# Designing a minibinder against a DUF2293 protein

The target was a DUF2293 domain-containing protein from the Brucellaceae, possibly just one domain of the full protein. The site was a largely helical surface where exposed aromatic side chains sat among acidic ones. Every structure and binding outcome here was computed, and none was measured.

Target sequence: MAVSAKRRKDIAQALTLLAPRMPFYDAEQIREAASAPHMRALTAQNAVRLAALAYIRHIYTDYDKLRDEGLDKDSALYWINDQVIEILNQWSATKLMSDSDHSIIP

Starting binder, 73 residues: MPLSRKERARREFRRAWEAQDPDVTAEIRRIRREIPRSGGRVSPALGRRLNAVLRRVNDPNLAAAVFRVIPGV

Backbone model:
């Protein structure tokens, strides 16, 4: 089932709130990823959080390269977290990782 | 011969993991087994256990590695 216009608007508003300095091209990609049908059960904010973090991991870190070289997922995530934090700082988006309302709860 | 980036990353994670108290790592392993693989909701009781163990993990990169890939996805 297609994502509603209201849902797309909620996603766009959440992205602007959480990552106000994100470049337009990256925002376009993240909005589409957050709109995927498998994310329908999440709040717009959580869909954006997960989509943005996955996007940064694959586009702006060495994660895929390390995994292709055979490094296990936990070690790769540990190593590249500093790269993720640097991007979040550039986007003024540190709330994407830290959420005192949720802690680590999905 | 210097370690590769992959080998350094593995060593750094292992060091961070081994620096934790054994009861902390045991609880992390139990929580990870209880979280649905389909990314379903975490119960309030499991969420409280997760938050309690995270207060003992004073390494934000370790916390991000072991838990942020689990919730909701």
């Amino acid at each position: 089932m297609a994502v509603s216009a209201k849902r797309r608007k909620d996603i766009a508003q959440a992205l602007t709130l959480l990552a106000p300095r994100m470049p337009f091209y990256d925002a376009e990609q993240i909005r589409e990823a957050a709109s995927a049908p498998h994310m329908r059960a999440l709040t717009a904010q959580n869909a954006v959080r997960l989509a943005a973090l996955a996007y940064i991991r694959h586009i702006y870190t060495d994660y895929d390269k390390l995994r292709d070289e055979g490094l296990d997922k936990d070690s790769a995530l540990y190593w590249i977290n500093d790269q993720v934090i640097e991007i979040l700082n550039q986007w003024s988006a540190t709330k994407l990782m830290s959420d005192s309302d949720h802690s680590i709860i999905p | 011969m210097p370690l590769s980036r992959k080998e350094r990353a593995r060593r750094e994670f292992r060091r961070a993991w081994e620096a934790q108290d054994p009861d902390v790592t045991a609880e992390i392993r139990r929580i990870r087994r209880e979280i649905p693989r389909s990314g379903g909701r975490v119960s309030p009781a499991l969420g409280r256990r997760l938050n309690a163990v995270l207060r003992r993990v004073n390494d934000p990169n370790l916390a991000a590695a072991v838990f942020r890939v689990i919730p909701g996805v």

At the start, the binder's helix 1 lay across target L71, Y78 and W79. Binder R5 and R32 formed salt bridges with target D62 and D74, respectively. Binder D59 hydrogen-bonded to target Y78, while N61, L62 and A65 of helix 4 packed around that same tyrosine.

A script chose the mutations. Each step was made on the running best and compared with it, and its mutations were carried forward only if they improved on it.

## Helix 1 and the end of helix 4

Step 1 changed K to A at position 6 and P to Y at position 71, and the pair was predicted to strengthen binding. Binder K6 had touched target E69 and L71 and hydrogen-bonded to the E69 backbone; alanine kept only the L71 contact. In helix 4, proline had made no lasting contact, whereas tyrosine reached target L50, I104 and I105.

The pose shifted, bringing binder P44 against target I105 and binder F67 against target L50, while binder R68 gained a hydrogen bond to the target L53 backbone. An aromatic ring covering a hydrophobic patch was a plausible source of the gain, though neither mutation was tested alone. Both entered the running best.

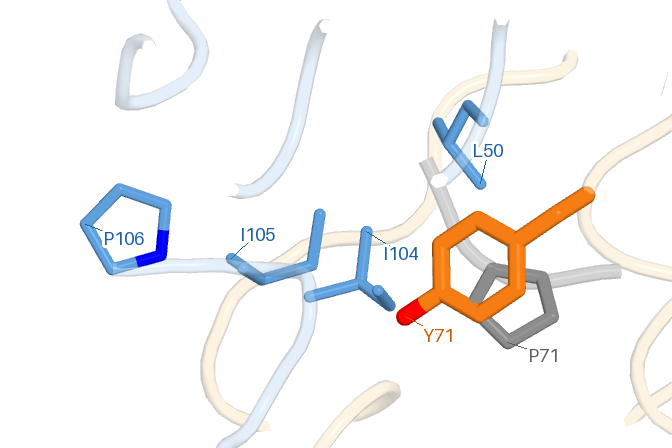
P to Y at position 71 beside target L50, I104, I105 and P106, with the old side chain gray, the new one orange and target residues blue. These views use one predicted model apiece and draw its polar contacts as dashes; the description keeps to bonds found in a majority of the models.

Step 2 combined F to Y at position 13 with R to L at position 68, and predicted binding weakened sharply. In helix 1, the tyrosine kept phenylalanine's contacts with target D74, S75 and Y78 and added a hydrogen bond to D74. Leucine still packed on target L53 and L77 and removed a positive charge near target R57, but it could not make arginine's hydrogen bond to the L53 backbone. Binder A9 gained a contact, while P44, V69 and Y71 each lost one. The missing hydrogen bond may have mattered, but the two mutations could not be separated.

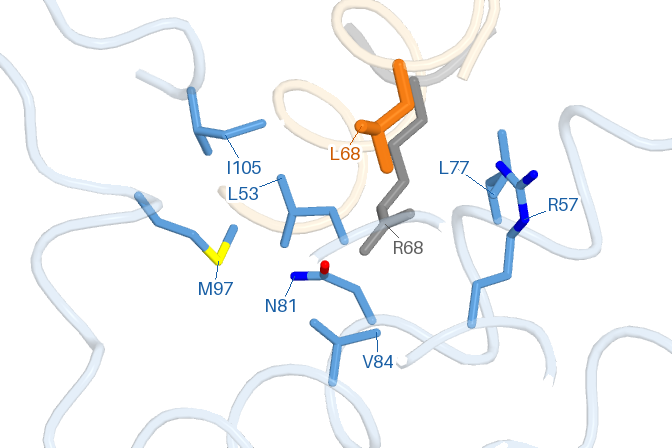
R to L at position 68, with target L53, R57, L77 and their neighbors.

Step 3 tried F to N at position 13 alone, which was predicted to strengthen binding. Asparagine gave up the contact with target D74, stayed against S75 and Y78, and formed a hydrogen bond to S75. Binder E12 also settled against target Y78, although binder V69 left target D74. A small amide probably suited this polar spot better than a bulky ring. N13 joined the running best.

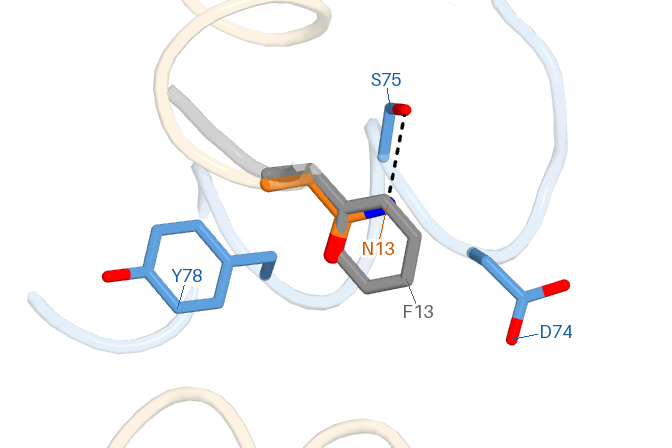
F to N at position 13, with target D74, S75 and Y78.

Step 4 made R to N at position 55 and Y to K at position 71. The prediction was much weaker binding. Position 55, in helix 3, only grazed the target with either side chain. Binder Y71, however, had been packing on target L50 and I104 and hydrogen-bonding to the I104 backbone. Lysine merely brushed target H38, with the binder in a different pose. A charged side chain was likely a poor substitute on that hydrophobic patch, although the mutation at 55 may have contributed.

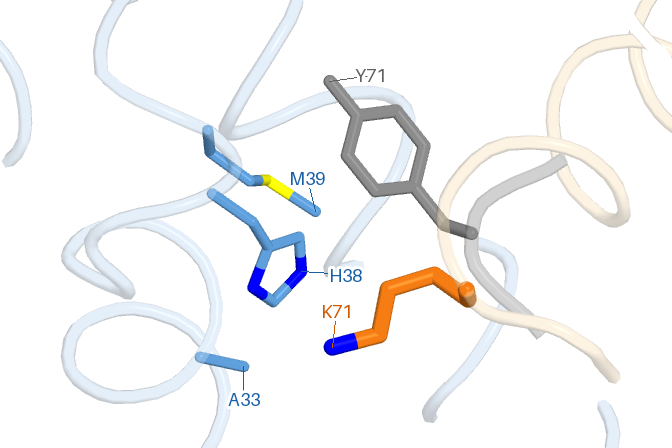
Y to K at position 71 near target A33, H38 and M39, with the old binder laid onto the new pose.

## The loop before helix 4 and the helix itself

In step 5, D to N at position 59 was predicted to weaken binding greatly. The aspartate, in a binder loop, had packed against target Y78 and hydrogen-bonded to it. With asparagine, the binder could not be placed reliably. The two side chains are nearly the same size, which suggested that the charged carboxylate mattered, perhaps as a stronger acceptor for the tyrosine hydroxyl.

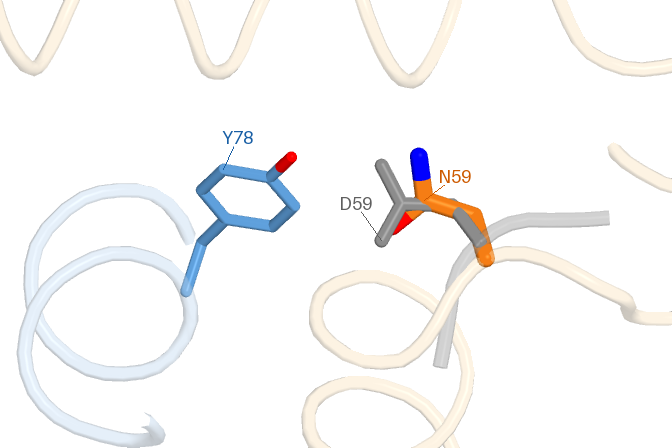
D to N at position 59 beside target Y78, with the variant laid onto the earlier pose.

A large drop in predicted binding followed F to L at position 67 in step 6. The phenylalanine had spanned target L50, L53 and I104, whereas leucine touched N46 and L50 in a shifted pose. Binder R68 lost its hydrogen bond, and binder E12 and V69 lost contacts. Being hydrophobic was apparently not enough here; the ring's size and shape seemed to count.

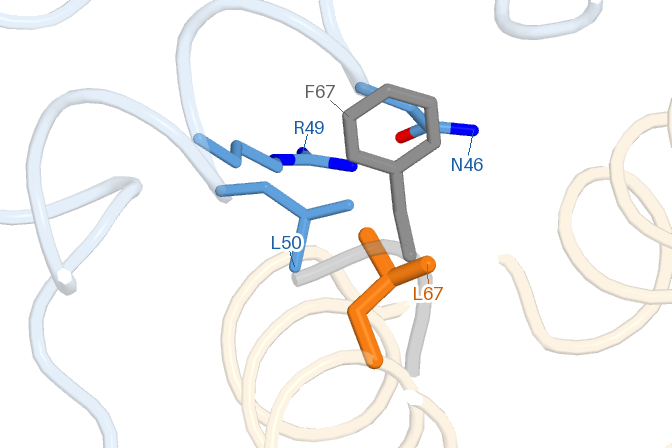
F to L at position 67 near target N46, R49 and L50, with the old binder laid onto the new pose.

Step 7 paired R to Y at position 10 with R to M at position 68, leaving predicted binding far weaker. Binder R10 had rested on target L71, and binder R68 had lain along target L53 and L77. No dependable pose emerged, so the new contacts were unknown. Methionine is long but cannot donate arginine's hydrogen bond, which was one possible explanation.

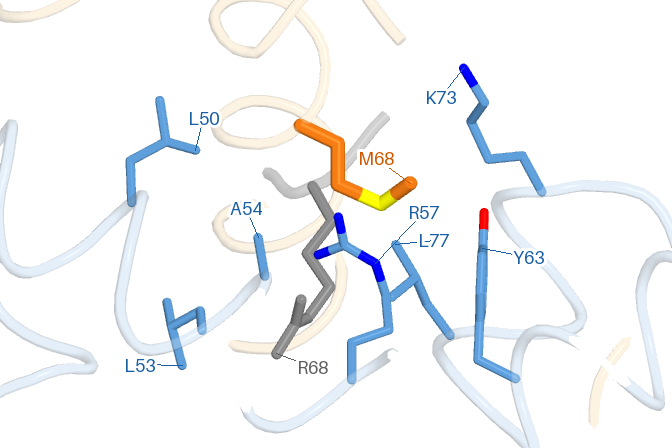
R to M at position 68, with target L53, R57, L77 and surrounding residues.

## Helix 3, the loops and the C-terminus

Step 8 introduced N to T at position 51 and V to R at position 69, which were predicted to weaken binding severely. Binder N51 had touched target S103, and binder V69 had touched target K73. In the resulting, different pose, threonine skimmed target H38, R40 and A41, while arginine hydrogen-bonded to the target I105 backbone. A positive charge may have been unwelcome beside target K73, but neither mutation was isolated.

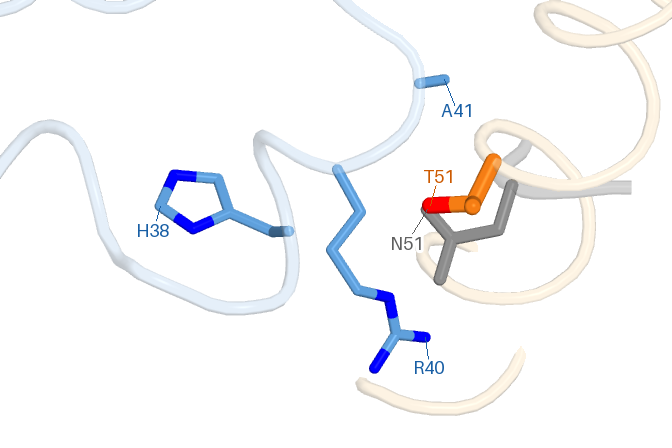
N to T at position 51 near target H38, R40 and A41, with the old binder laid onto the new pose.

With R to Y at position 41, step 9 left predicted binding essentially unchanged. Neither side chain at this loop position held a persistent contact, and the loss of binder V69's contact with target K73 had little apparent effect. The mutation was not kept.

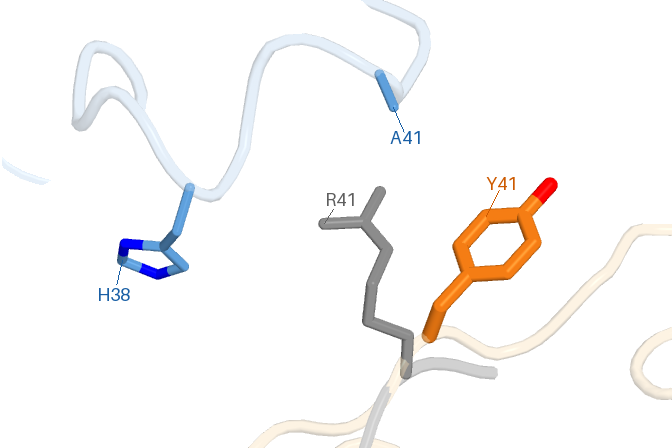
R to Y at position 41, with target H38 and A41.

Step 10, V to P at position 73, was predicted to weaken binding substantially. The binder's terminal valine had packed on target L50, L53 and A54 while its backbone hydrogen-bonded to target R57. Proline kept that bond but lost the packing. Binder R68 also lost its hydrogen bond and binder R5 its packing on target D62, though binder V69 gained a contact. The valine side chain seemed to help seat this end of the binder.

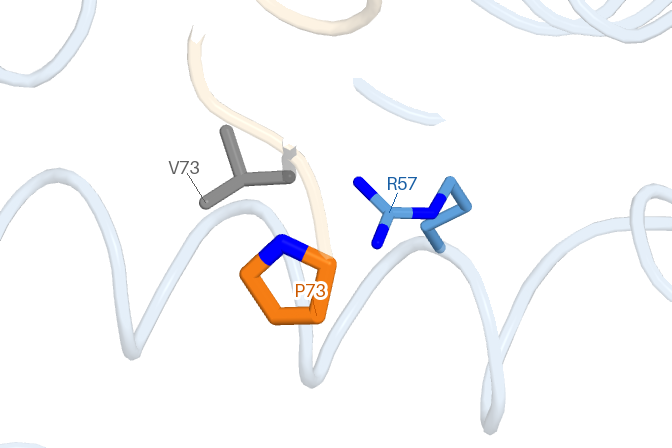
V to P at position 73 beside target R57, with the old binder laid onto the new pose.

Step 11 combined N to F at position 13 with V to P at position 73, and predicted binding again fell steeply. Phenylalanine regained target D74 but gave up the hydrogen bond to S75, and proline only grazed target R57. Binder F67 left target L50, and binder R68 lost its hydrogen bond. The result agreed with steps 3 and 10, where each of these residues had been the less favorable choice.

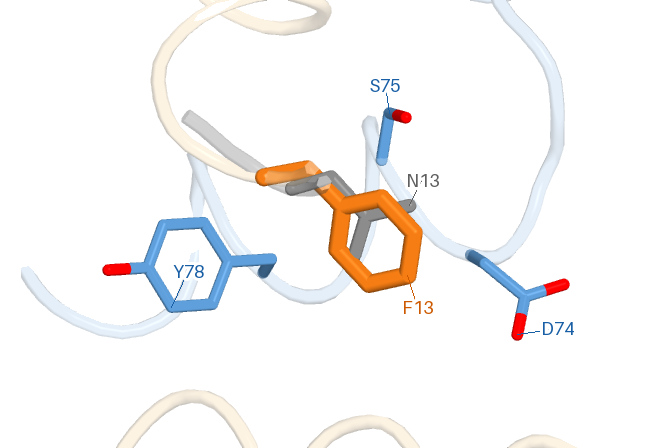
N to F at position 13, with target D74, S75 and Y78.

## Around target L53 and Y78

Step 12 tried R to F at position 10 and R to H at position 68. Much weaker binding was predicted. Where the arginines had contacted target L71, L53 and L77, there was now no trustworthy pose to inspect. Histidine can donate a hydrogen bond, but may have been too short to reach the L53 backbone. Every replacement of binder R68 had fared badly, though always alongside another mutation.

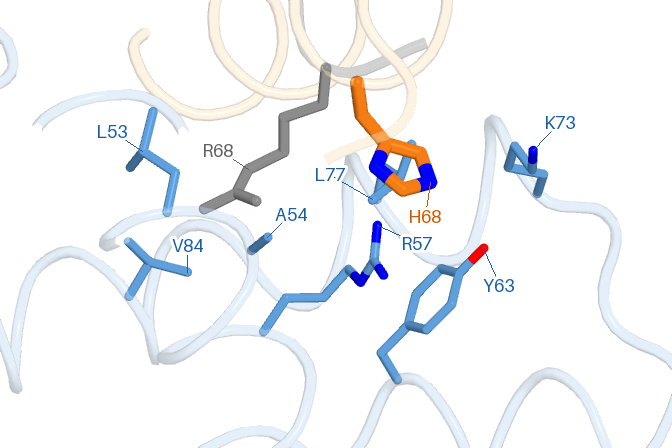
R to H at position 68 near target L53, R57 and L77, with the variant laid onto the earlier pose.

For D to S at position 59, in step 13, the predicted loss of binding was large. As with asparagine, the hydrogen bond and packing against target Y78 gave way to an uncertain pose. Two neutral polar replacements had now failed alone, supporting the inference that this position needed its carboxylate.

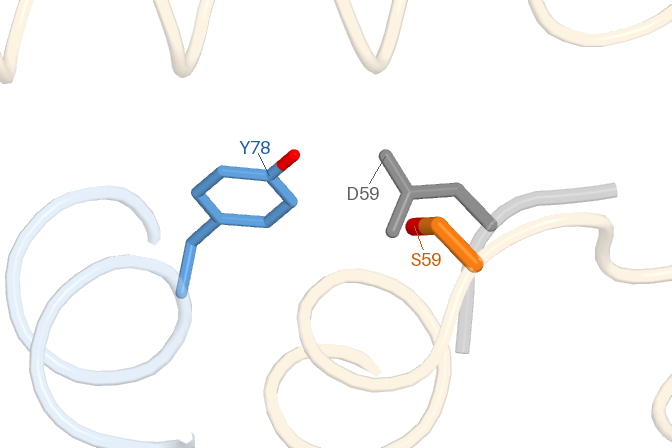
D to S at position 59 beside target Y78, with the variant laid onto the earlier pose.

Step 14 made L to F at position 62 and V to L at position 73, and together they were predicted to weaken binding considerably. Phenylalanine packed on target Y78 as leucine had, so its contacts explained little. At 73, leucine kept target L50 and the backbone bond to R57 but lost L53 and A54. Binder Y71 also came off target L50. Valine's compact, branched shape may have fitted better, although the mutation at 62 could have shared the blame.

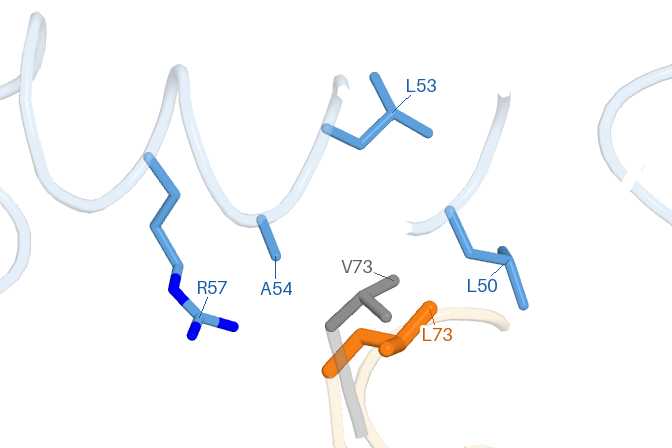
V to L at position 73, with target L50, L53, A54 and R57.

Predicted binding dropped heavily in step 15, with P to R at position 44 and L to S at position 62. Binder P44 had only brushed target P106, while binder L62 had packed against target Y78. The variant had no reliable pose. Serine would offer the tyrosine little hydrophobic surface, but losing a proline in helix 3 could also have disturbed the binder.

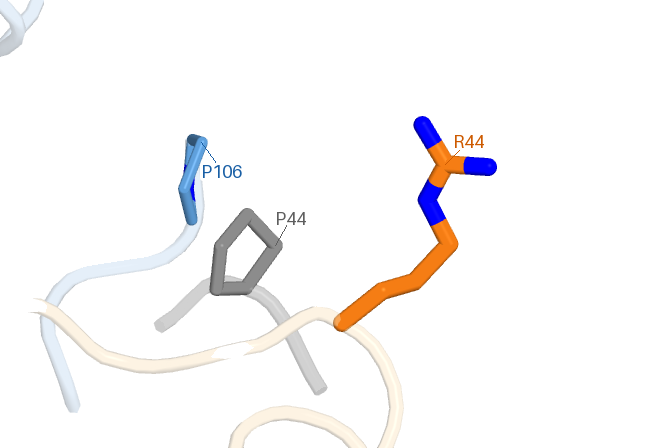
P to R at position 44 beside target P106, with the variant laid onto the earlier pose.

Step 16 changed F to A at position 67 and was predicted to weaken binding markedly. Alanine lost target L50 and L53 and scarcely reached I104. Binder R68 came away from target L53 and binder E12 from target Y78, while binder V69 exchanged target K73 for D74. As with leucine, the smaller side chain seemed unable to bridge the patch or hold its neighbors in place.

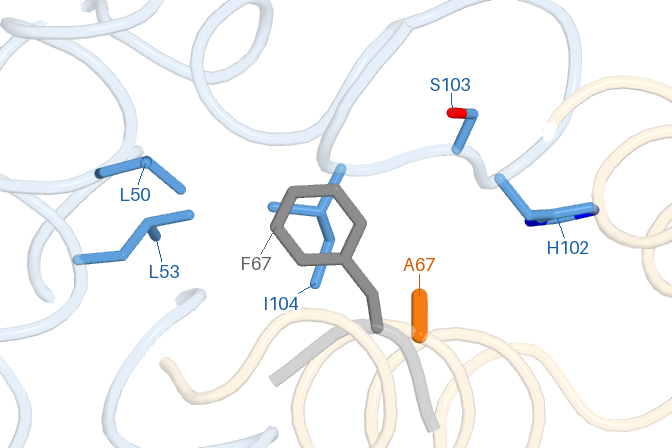
F to A at position 67, with target L50, L53, H102, S103 and I104.

## What the target wants from a binder

The overall best was the design from step 3, carrying K to A at position 6, F to N at position 13 and P to Y at position 71. It was predicted to bind far more strongly than the start, with a confidently modelled interface.

Final binder: MPLSRAERARRENRRAWEAQDPDVTAEIRRIRREIPRSGGRVSPALGRRLNAVLRRVNDPNLAAAVFRVIYGV

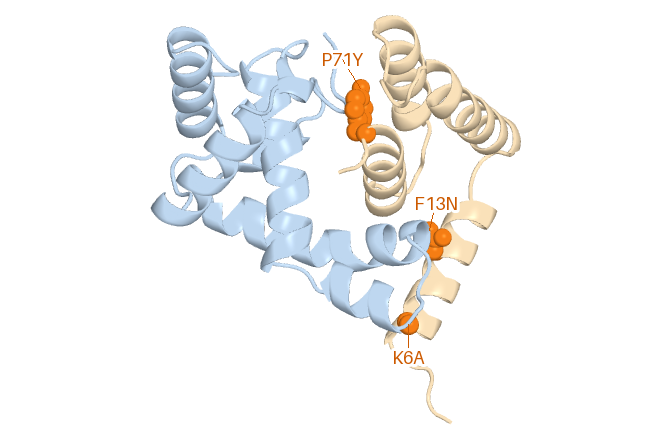
The final complex, with the target pale blue, the binder pale orange and the side chains that differ from the start as orange spheres.

The predictions favored covering the hydrophobic patch of target L50, L53, A54 and I104 with an aromatic ring at binder position 67 and a compact valine at 73. Tyrosine at 71 and arginine at 68 added packing and hydrogen bonds to the target backbone, though their evidence came only from paired mutations.

Around target Y78, the predictions favored aspartate at binder position 59 and a small polar asparagine at 13, bonded to target S75. Binder L62 also packed on that tyrosine. The salt bridges of binder R5 and R32, the hydrogen bonds of N61 and the helix 1 contacts with target W79 remained in the final model but were never directly tested.

The changes to avoid, by these predictions, were neutralizing position 59, shrinking 67, putting proline at 73 or returning phenylalanine to 13. Less certainly, they also argued against a positive charge at 69 or 71 and against giving up the arginine at 68.